The target is a bacterial TfoX C-terminal domain-containing protein, possibly just one domain of it.

Target sequence: MKQNRKLIELRNIGKKIAVRLNEVGIFSENELRVIGPAEAHRMIKKKYANEVLPVCYYLYSFEGALKDKHWNEIDENRKRELRNQIS

Starting nanobody, numbered sequentially along the chain: QVQLQESGGGLVQAGGSLRLSCAASGSLGLIFITGWYRQAPGKQRELLASINLFGSTQYADSVKDRFTISRDNAKNTVYLQINSLKPEDTAVYYCNSLVLYSSRRAEEYWGQGTQVTVSS

This is the structural model for those sequences.
Amino acid sequence: MKQNRKLIELRNIGKKIAVRLNEVGIFSENELRVIGPAEAHRMIKKKYANEVLPVCYYLYSFEGALKDKHWNEIDENRKRELRNQIS
Amino acid sequence: QVQLQESGGGLVQAGGSLRLSCAASGSLGLIFITGWYRQAPGKQRELLASINLFGSTQYADSVKDRFTISRDNAKNTVYLQINSLKPEDTAVYYCNSLVLYSSRRAEEYWGQGTQVTVSS
């Protein structure tokens, strides 16, 4: 059984991003895992529609957080899959 | 398809209370988050409170001292207790749910709303 971590304990998730995840109802690793990286990105983008949300700080960071990888270490095929999920 | 039905609105004196209900029915996926909103005439719809599938809640600063959101999973119903009502709380109150399906795609659903009118 995996222990549920706080958002700030996850790789790639800093204070600013954690606050934005909180604003869309995501408070821990469990919520992020249930909703997934793509929908988490979309939920934040809907709230911050006038901002550019760089995929490296959101979409890829959420994926990396769930896999304990730095966002830059996600392979290119997976990055492409993730981008397709938010288009 | 999910249907959301609000109820519990009505006319109440200032200082009074109401309990609003948002009942979900239909082909339910995983309800990730349900929120209560309101919209007064001539104003933008505003988020008041939300509750997610793990029971975590959020409140708008303007109402966090007076409103309480809760959930009854057995009835697929989310409640909003609205206390110490003021004339400026007069609005149509809506519920909204984000439902996650097996495809990892989320669908948003809105209720038709319930009128709350607060007399001075």

All structures and effects on binding described here are a prediction model's presumably reasonable guesses, and none has been measured.

## Trial 1: A mutation in each CDR

The binder receives L30->V/F54->V/A106->P. In CDR1, L30 only grazes target V34. In CDR2, F54 lies against target N30, E31 and V34, and in CDR3, A106 rests on target E39.

The variant scores far below the starting design, which remains the running best. It cannot be placed reliably on the target, so its contacts are unknown. Proline removes a backbone NH and restricts the loop, which may be costly beside E39, but the three mutations cannot be judged separately.

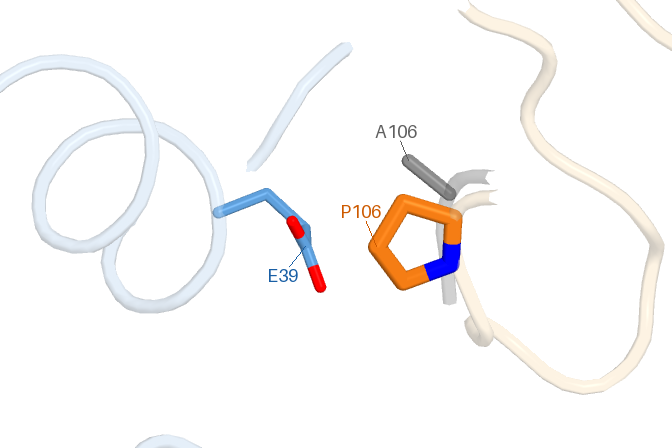
A106->P beside target E39, with the variant laid onto the earlier pose and, as in all close-ups, the old side chain gray, the new one orange and target residues blue. The close-ups each come from a single predicted structure, whose polar contacts are dashed; a bond that most other predictions lack is treated as absent in the text.

## Trial 2: Position 56 and the CDR3 arginines

Next comes S56->P/R104->K/R105->L. Binder S56 touches target F27, R104 hydrogen-bonds to the backbone of target V34, and R105 lies at the fringe of target E39.

The combination is predicted to be damaging and is set aside. Again the model finds no dependable binding arrangement. Losing a positive charge near E39 is a plausible cause, as is a proline in CDR2.

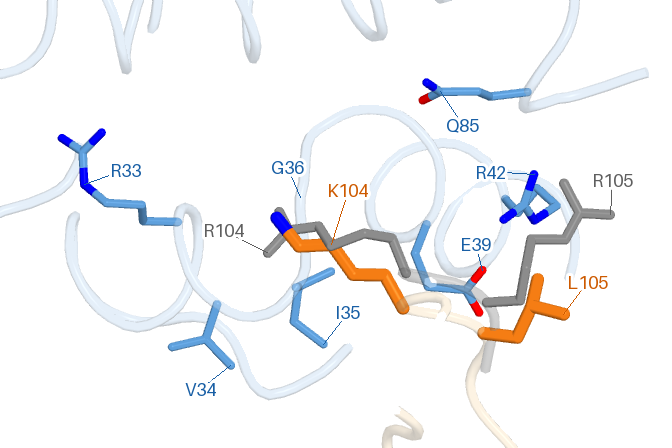
R104->K and R105->L, with target R33 through G36, E39, R42 and Q85.

## Trial 3: Position 106

The single mutation A106->T changes the binder's small, nonpolar contact with E39, a helical residue of the target.

The modelled interface improves, and this variant becomes the running best. T106 still lies against E39 and now hydrogen-bonds to it through both backbone and side chain. The neighboring binder R105 also settles against target R42. Threonine probably suits the site because it offers the glutamate a hydroxyl while adding little bulk.

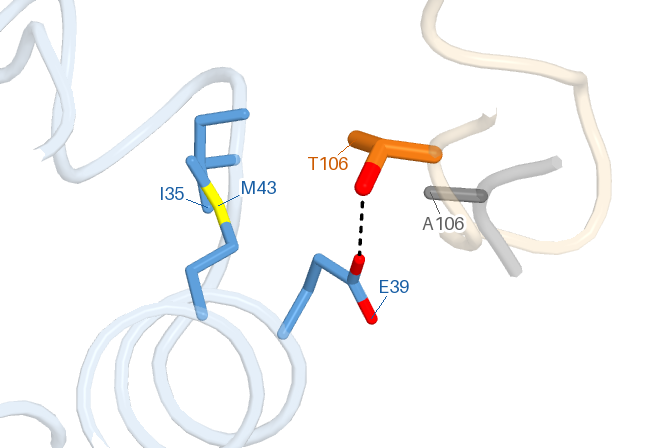
A106->T, with target I35, E39 and M43.

## Trial 4: Positions 28, 56 and 104

This trial applies L28->T/S56->N/R104->G. Binder L28 has no lasting contact with the target, and S56 sits against target F27. In the running best, R104 hydrogen-bonds to the backbone of target R33 and V34, and through its own backbone to target R42.

The changes are tolerated, with no clear gain, and are not kept. T28 stays clear of the target, N56 brushes target F27 and E31, and G104 brushes I35, E39 and R42. Binder F32 gains contact with target V34, while binder N52 loses its bond to the backbone of target G25. The hydrogen bonds of R104 seem dispensable, although compensation among the mutations is possible.

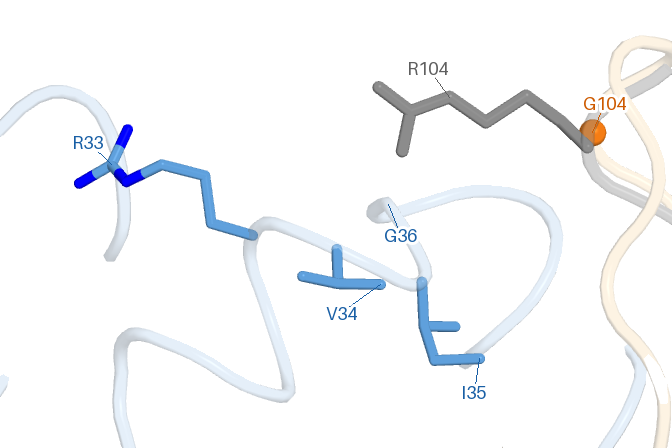
R104->G, with target R33, V34, I35 and G36.

## Trial 5: Position 33

In CDR1, I33->L rearranges a binder side chain that only just reaches G25, in a loop of the target.

The variant scores about level with the running best and is not retained. L33 meets target V24, G25 and F27, but binder F32 loses contact with target E31, and binder L100 with target V34. The gains and losses may simply cancel.

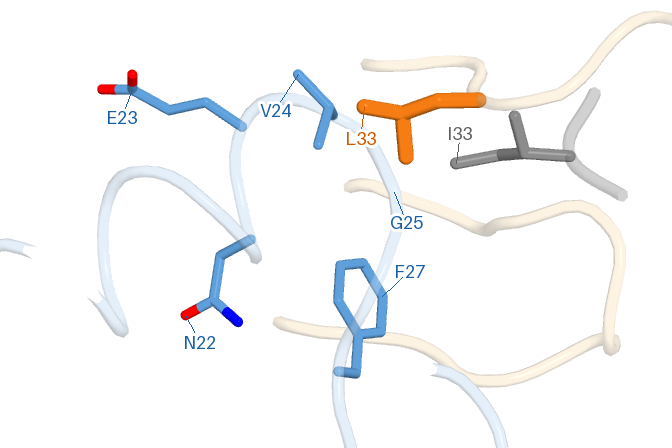
I33->L, with target N22 through G25 and F27.

## Trial 6: Position 100

The reverse exchange, L100->I, is made in CDR3, where the binder's leucine covers the hydrophobic helical residues V34 and I35 of the target.

The modelled interface deteriorates sharply, and the mutation is dropped. The binder shifts, leaving I100 in faint contact with target E39 and M43. Binder F32 and I33 gain contacts around target V24 and G25, but F32 leaves target E31, F54 leaves target N30, and R104 loses its bond to the target R33 backbone. Isoleucine is as hydrophobic as leucine but branches closer to the main chain, so shape is the likely problem.

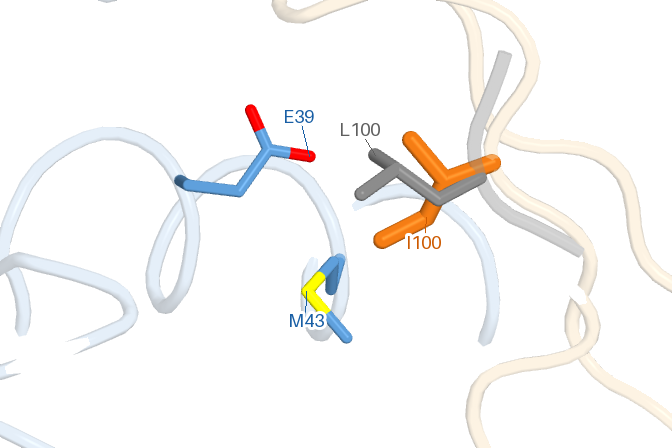
L100->I, with target E39 and M43 and the old binder laid onto the new pose.

## Trial 7: Position 105

R105->V replaces a binder arginine that, in the running best, forms a salt bridge with target E39 and lies against target R42 despite their like charges.

The calculation strongly disfavors the mutation, so arginine stays. V105 makes no persistent contact with the target. Being short and uncharged, it can neither reach across nor pair with the glutamate. The benefits of arginine apparently outweigh any repulsion from R42.

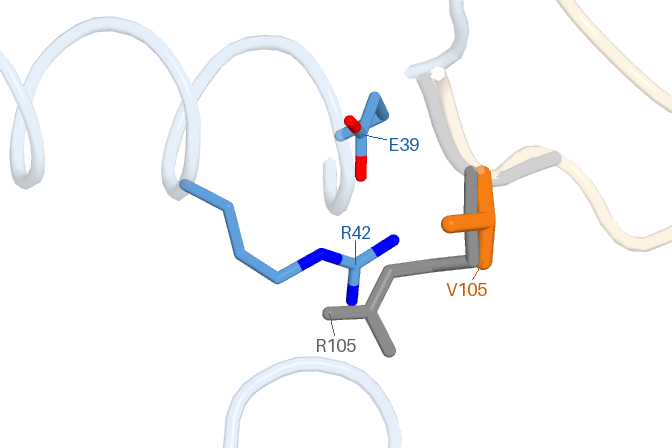
R105->V, with target E39 and R42.

## Trial 8: Three positions in CDR3

The mutations are L100->I/R104->V/R105->K. Binder L100 covers target V34 and I35, R104 hydrogen-bonds to target R33, V34 and R42, and R105 pairs with target E39.

By the score, this variant is far inferior to the running best, which stands. The binder shifts again: I100 moves onto target M43, and neither V104 nor K105 holds a contact. Binder F32 trades target I26 and E31 for V24, I33 gains target G25 and F27, and F54 leaves target N30. L100->I alone produces a similar shift and a large loss, so the result says little about whether lysine could serve at 105.

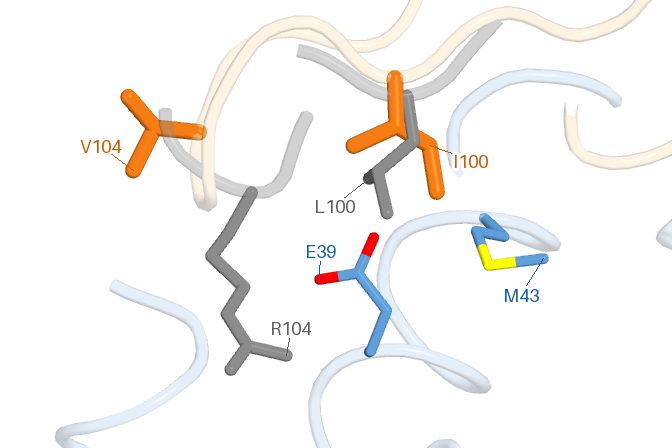
R104->V and L100->I, with target E39 and M43 and the old binder laid onto the new pose.

## Trial 9: Positions 52, 56 and 100

Here the binder takes N52->L/S56->M/L100->V. In CDR2, N52 hydrogen-bonds to target E31 and to the backbone of target G25. S56 touches target F27, and L100 lies over target V34 and I35.

The set is predicted to be severely damaging and is discarded. No credible complex emerges. The leucine side chain cannot make asparagine's hydrogen bonds, and valine at 100 has the same early branching as isoleucine. Either could contribute, as could the larger methionine.

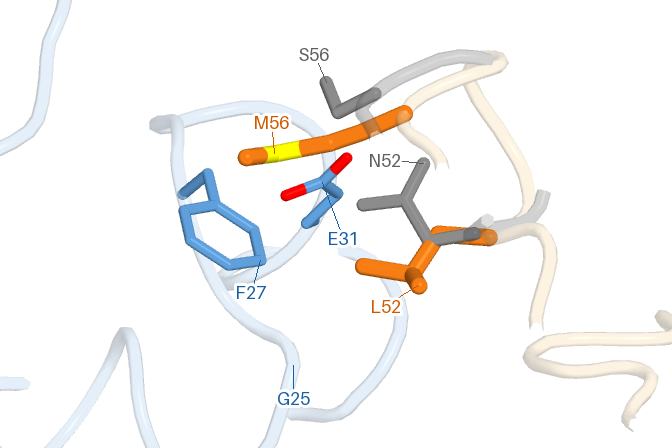
N52->L and S56->M, with target G25, F27 and E31.

## Trial 10: Three positions in CDR2

N52->Q/L53->N/S56->G alters the binder's link between target G25 and E31, its light touch on target V34, and its contact with target F27, respectively.

This variant scores far below the running best and goes no further. Its placement is too uncertain to read contacts from. Glutamine keeps the amide but holds it farther out, perhaps spoiling the geometry, and glycine offers F27 no side chain. Neither effect is isolated.

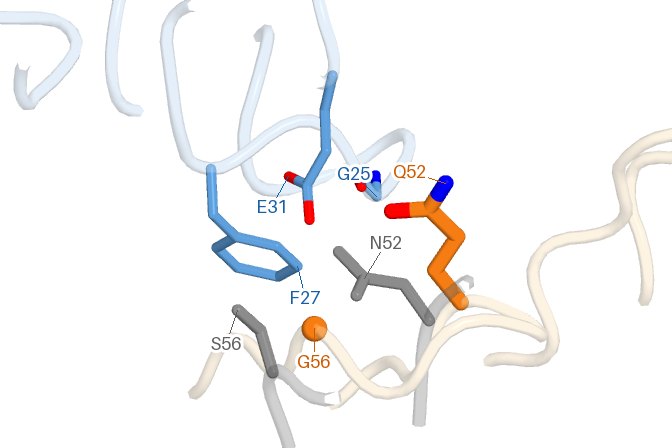
N52->Q and S56->G, with target G25, F27 and E31.

## Trial 11: Positions 32, 54 and 98

F32->H/F54->Y/L98->Y introduces three polar aromatic residues. Binder F32 nestles among target G25, I26, E31 and I35, F54 lies against target N30, E31 and V34, and L98 skims target M43.

The calculation heavily disfavors the trio, and the running best is unchanged. The model settles on no trustworthy arrangement. Histidine may be too polar for the largely hydrophobic site around F32, or the tyrosines may crowd the interface.

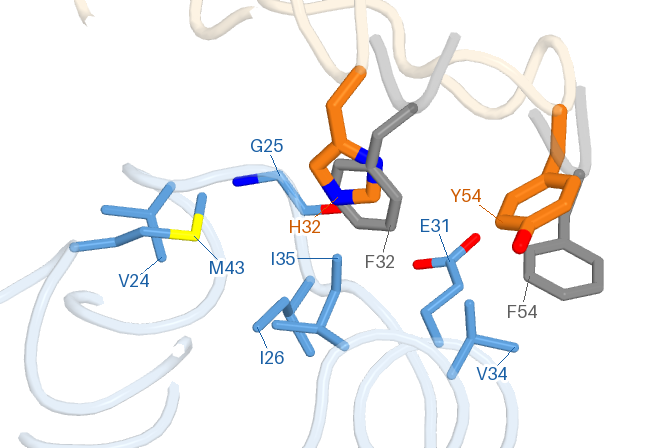
F32->H and F54->Y, with target V24, G25, I26, E31, V34, I35 and M43.

## Trial 12: Positions 33, 54 and 56

The next set is I33->L/F54->S/S56->T. Binder I33 grazes target G25, the F54 ring lies against target N30, E31 and V34, and S56 contacts target F27.

The combination is predicted to be advantageous, and all three mutations join T106 in the new running best. L33 sits more fully against G25, S54 hydrogen-bonds to E31, and T56 maintains the F27 contact. A hydroxyl may be a better partner for the glutamate than a phenyl ring, and threonine's methyl group may suit F27. Since I33->L alone makes little difference, the CDR2 changes are the likelier source, but no single mutation can take the credit.

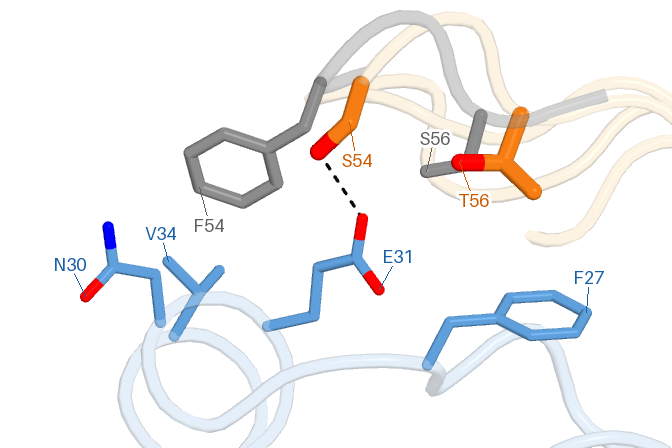
F54->S and S56->T, with target F27, N30, E31 and V34.

## Trial 13: Positions 52, 56 and 106

N52->T/T56->I/T106->V changes three polar binder residues. N52 bonds to target G25 and E31, and T56 rests against target F27. T106 hydrogen-bonds to target E39 and also touches M43.

The modelled interface deteriorates greatly, and the variant is abandoned. T52 keeps a bond to E31 and touches F27, but loses the G25 bond. I56 still meets F27. V106 preserves the backbone bond and nonpolar contacts but has no hydroxyl for E39. Elsewhere, binder L53 gains contact with target V34 and S54 adds a backbone bond to E31, while R104 loses its bond to target R33. The missing side-chain bonds at 52 and 106 are plausible causes, with their shares unknown.

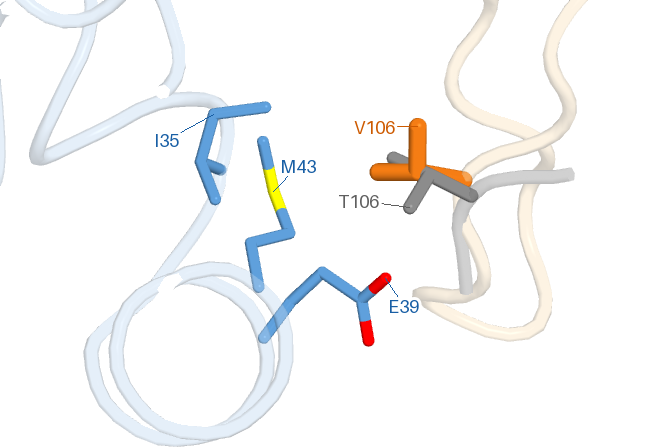
T106->V, with target I35, E39 and M43.

## Trial 14: Position 104

R104->G now appears alone, at the binder residue that hydrogen-bonds to the backbone of target R33 and V34 and, through its main chain, to target R42.

The mutation is tolerated but offers no clear advantage, so R104 remains. G104 makes only glancing contact with target I35, E39 and R42, and binder L33 picks up target V24. Together with trial 4, this suggests that the arginine's hydrogen bonds add little net benefit, perhaps because fixing a long, flexible side chain has its own cost.

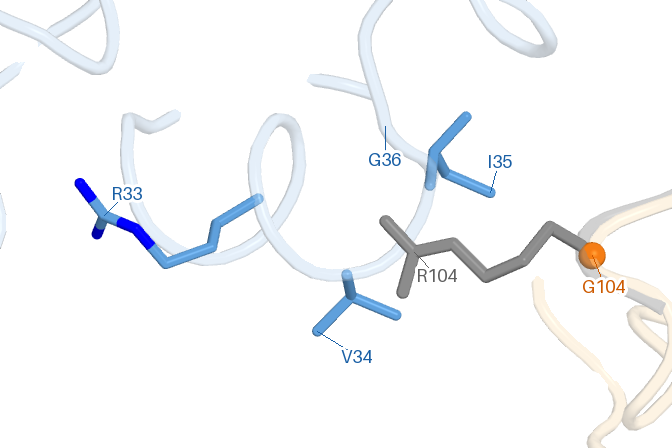
R104->G, with target R33, V34, I35 and G36.

## Trial 15: Positions 33, 104 and 105

The binder receives L33->A/R104->N/R105->V. L33 lies against target G25, R104 bonds to target R33, V34 and R42, and R105 forms the salt bridge with target E39.

The result is markedly inferior by the score and is not carried forward. Only faint contacts survive at these positions: A33 with target G25, N104 with V34, I35, E39 and R42, and V105 with E39. R105->V causes a large loss by itself in trial 7, so the broken salt bridge may be explanation enough.

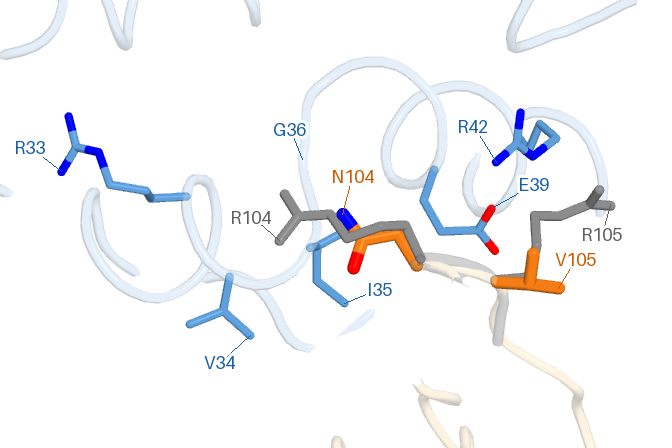
R104->N and R105->V, with target R33 through G36, E39 and R42.

## Trial 16: Position 101

Y101->L changes a binder CDR3 residue that has no sustained contact with the target.

The variant scores on a par with the running best, which is kept. L101 is likewise out of contact, although binder R104 loses its backbone bond to target R42. The position probably lies outside the working interface.

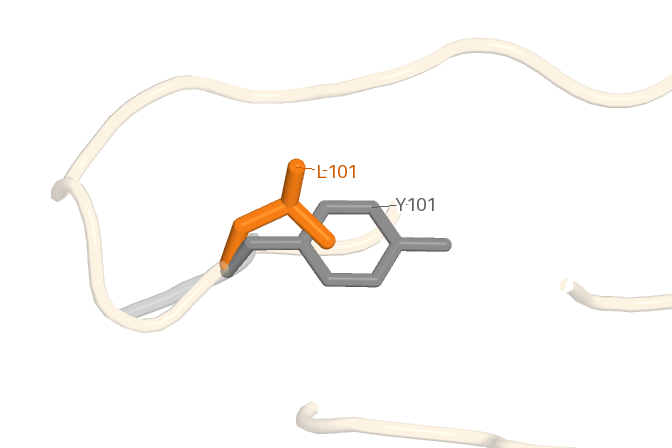
Y101->L, with no target residue close enough to be drawn.

## The resulting design

The best design overall comes from trial 12 and carries I33->L/F54->S/S56->T/A106->T. It scores far above the start, and its interface is predicted with confidence.

Final sequence: QVQLQESGGGLVQAGGSLRLSCAASGSLGLIFLTGWYRQAPGKQRELLASINLSGTTQYADSVKDRFTISRDNAKNTVYLQINSLKPEDTAVYYCNSLVLYSSRRTEEYWGQGTQVTVSS

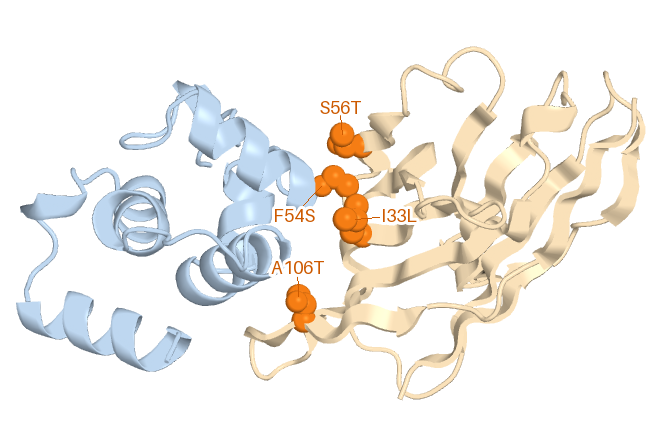
The whole final complex, with the target pale blue, the binder pale orange and the side chains that differ from the start as orange spheres.

## What the target wants

The predictions favor a binder that covers the target's hydrophobic I26, V34, I35 and M43 while giving polar partners to two glutamates, E31 and E39. Single mutations supply the firmest evidence, all in the binder's CDR3: leucine at 100 to fit over V34 and I35, arginine at 105 to pair with E39, and threonine at 106 to hydrogen-bond to the same glutamate.

The other preferences rest on contacts and combined mutations. Phenylalanine at binder position 32 lies among target G25, I26, E31, I35 and M43, with leucine at 33 against G25. Asparagine at 52 links target G25 and E31, serine at 54 gives E31 a hydroxyl, and T56 and Q58 rest against target F27. Binder positions 101 and 104 are more forgiving, accepting leucine and glycine respectively.

The calculation argues most clearly against early branching at binder position 100 and a short, uncharged residue at 105. Less directly, it cautions against replacing F32 or N52, removing the hydroxyl at 106, or putting proline at 56 or 106.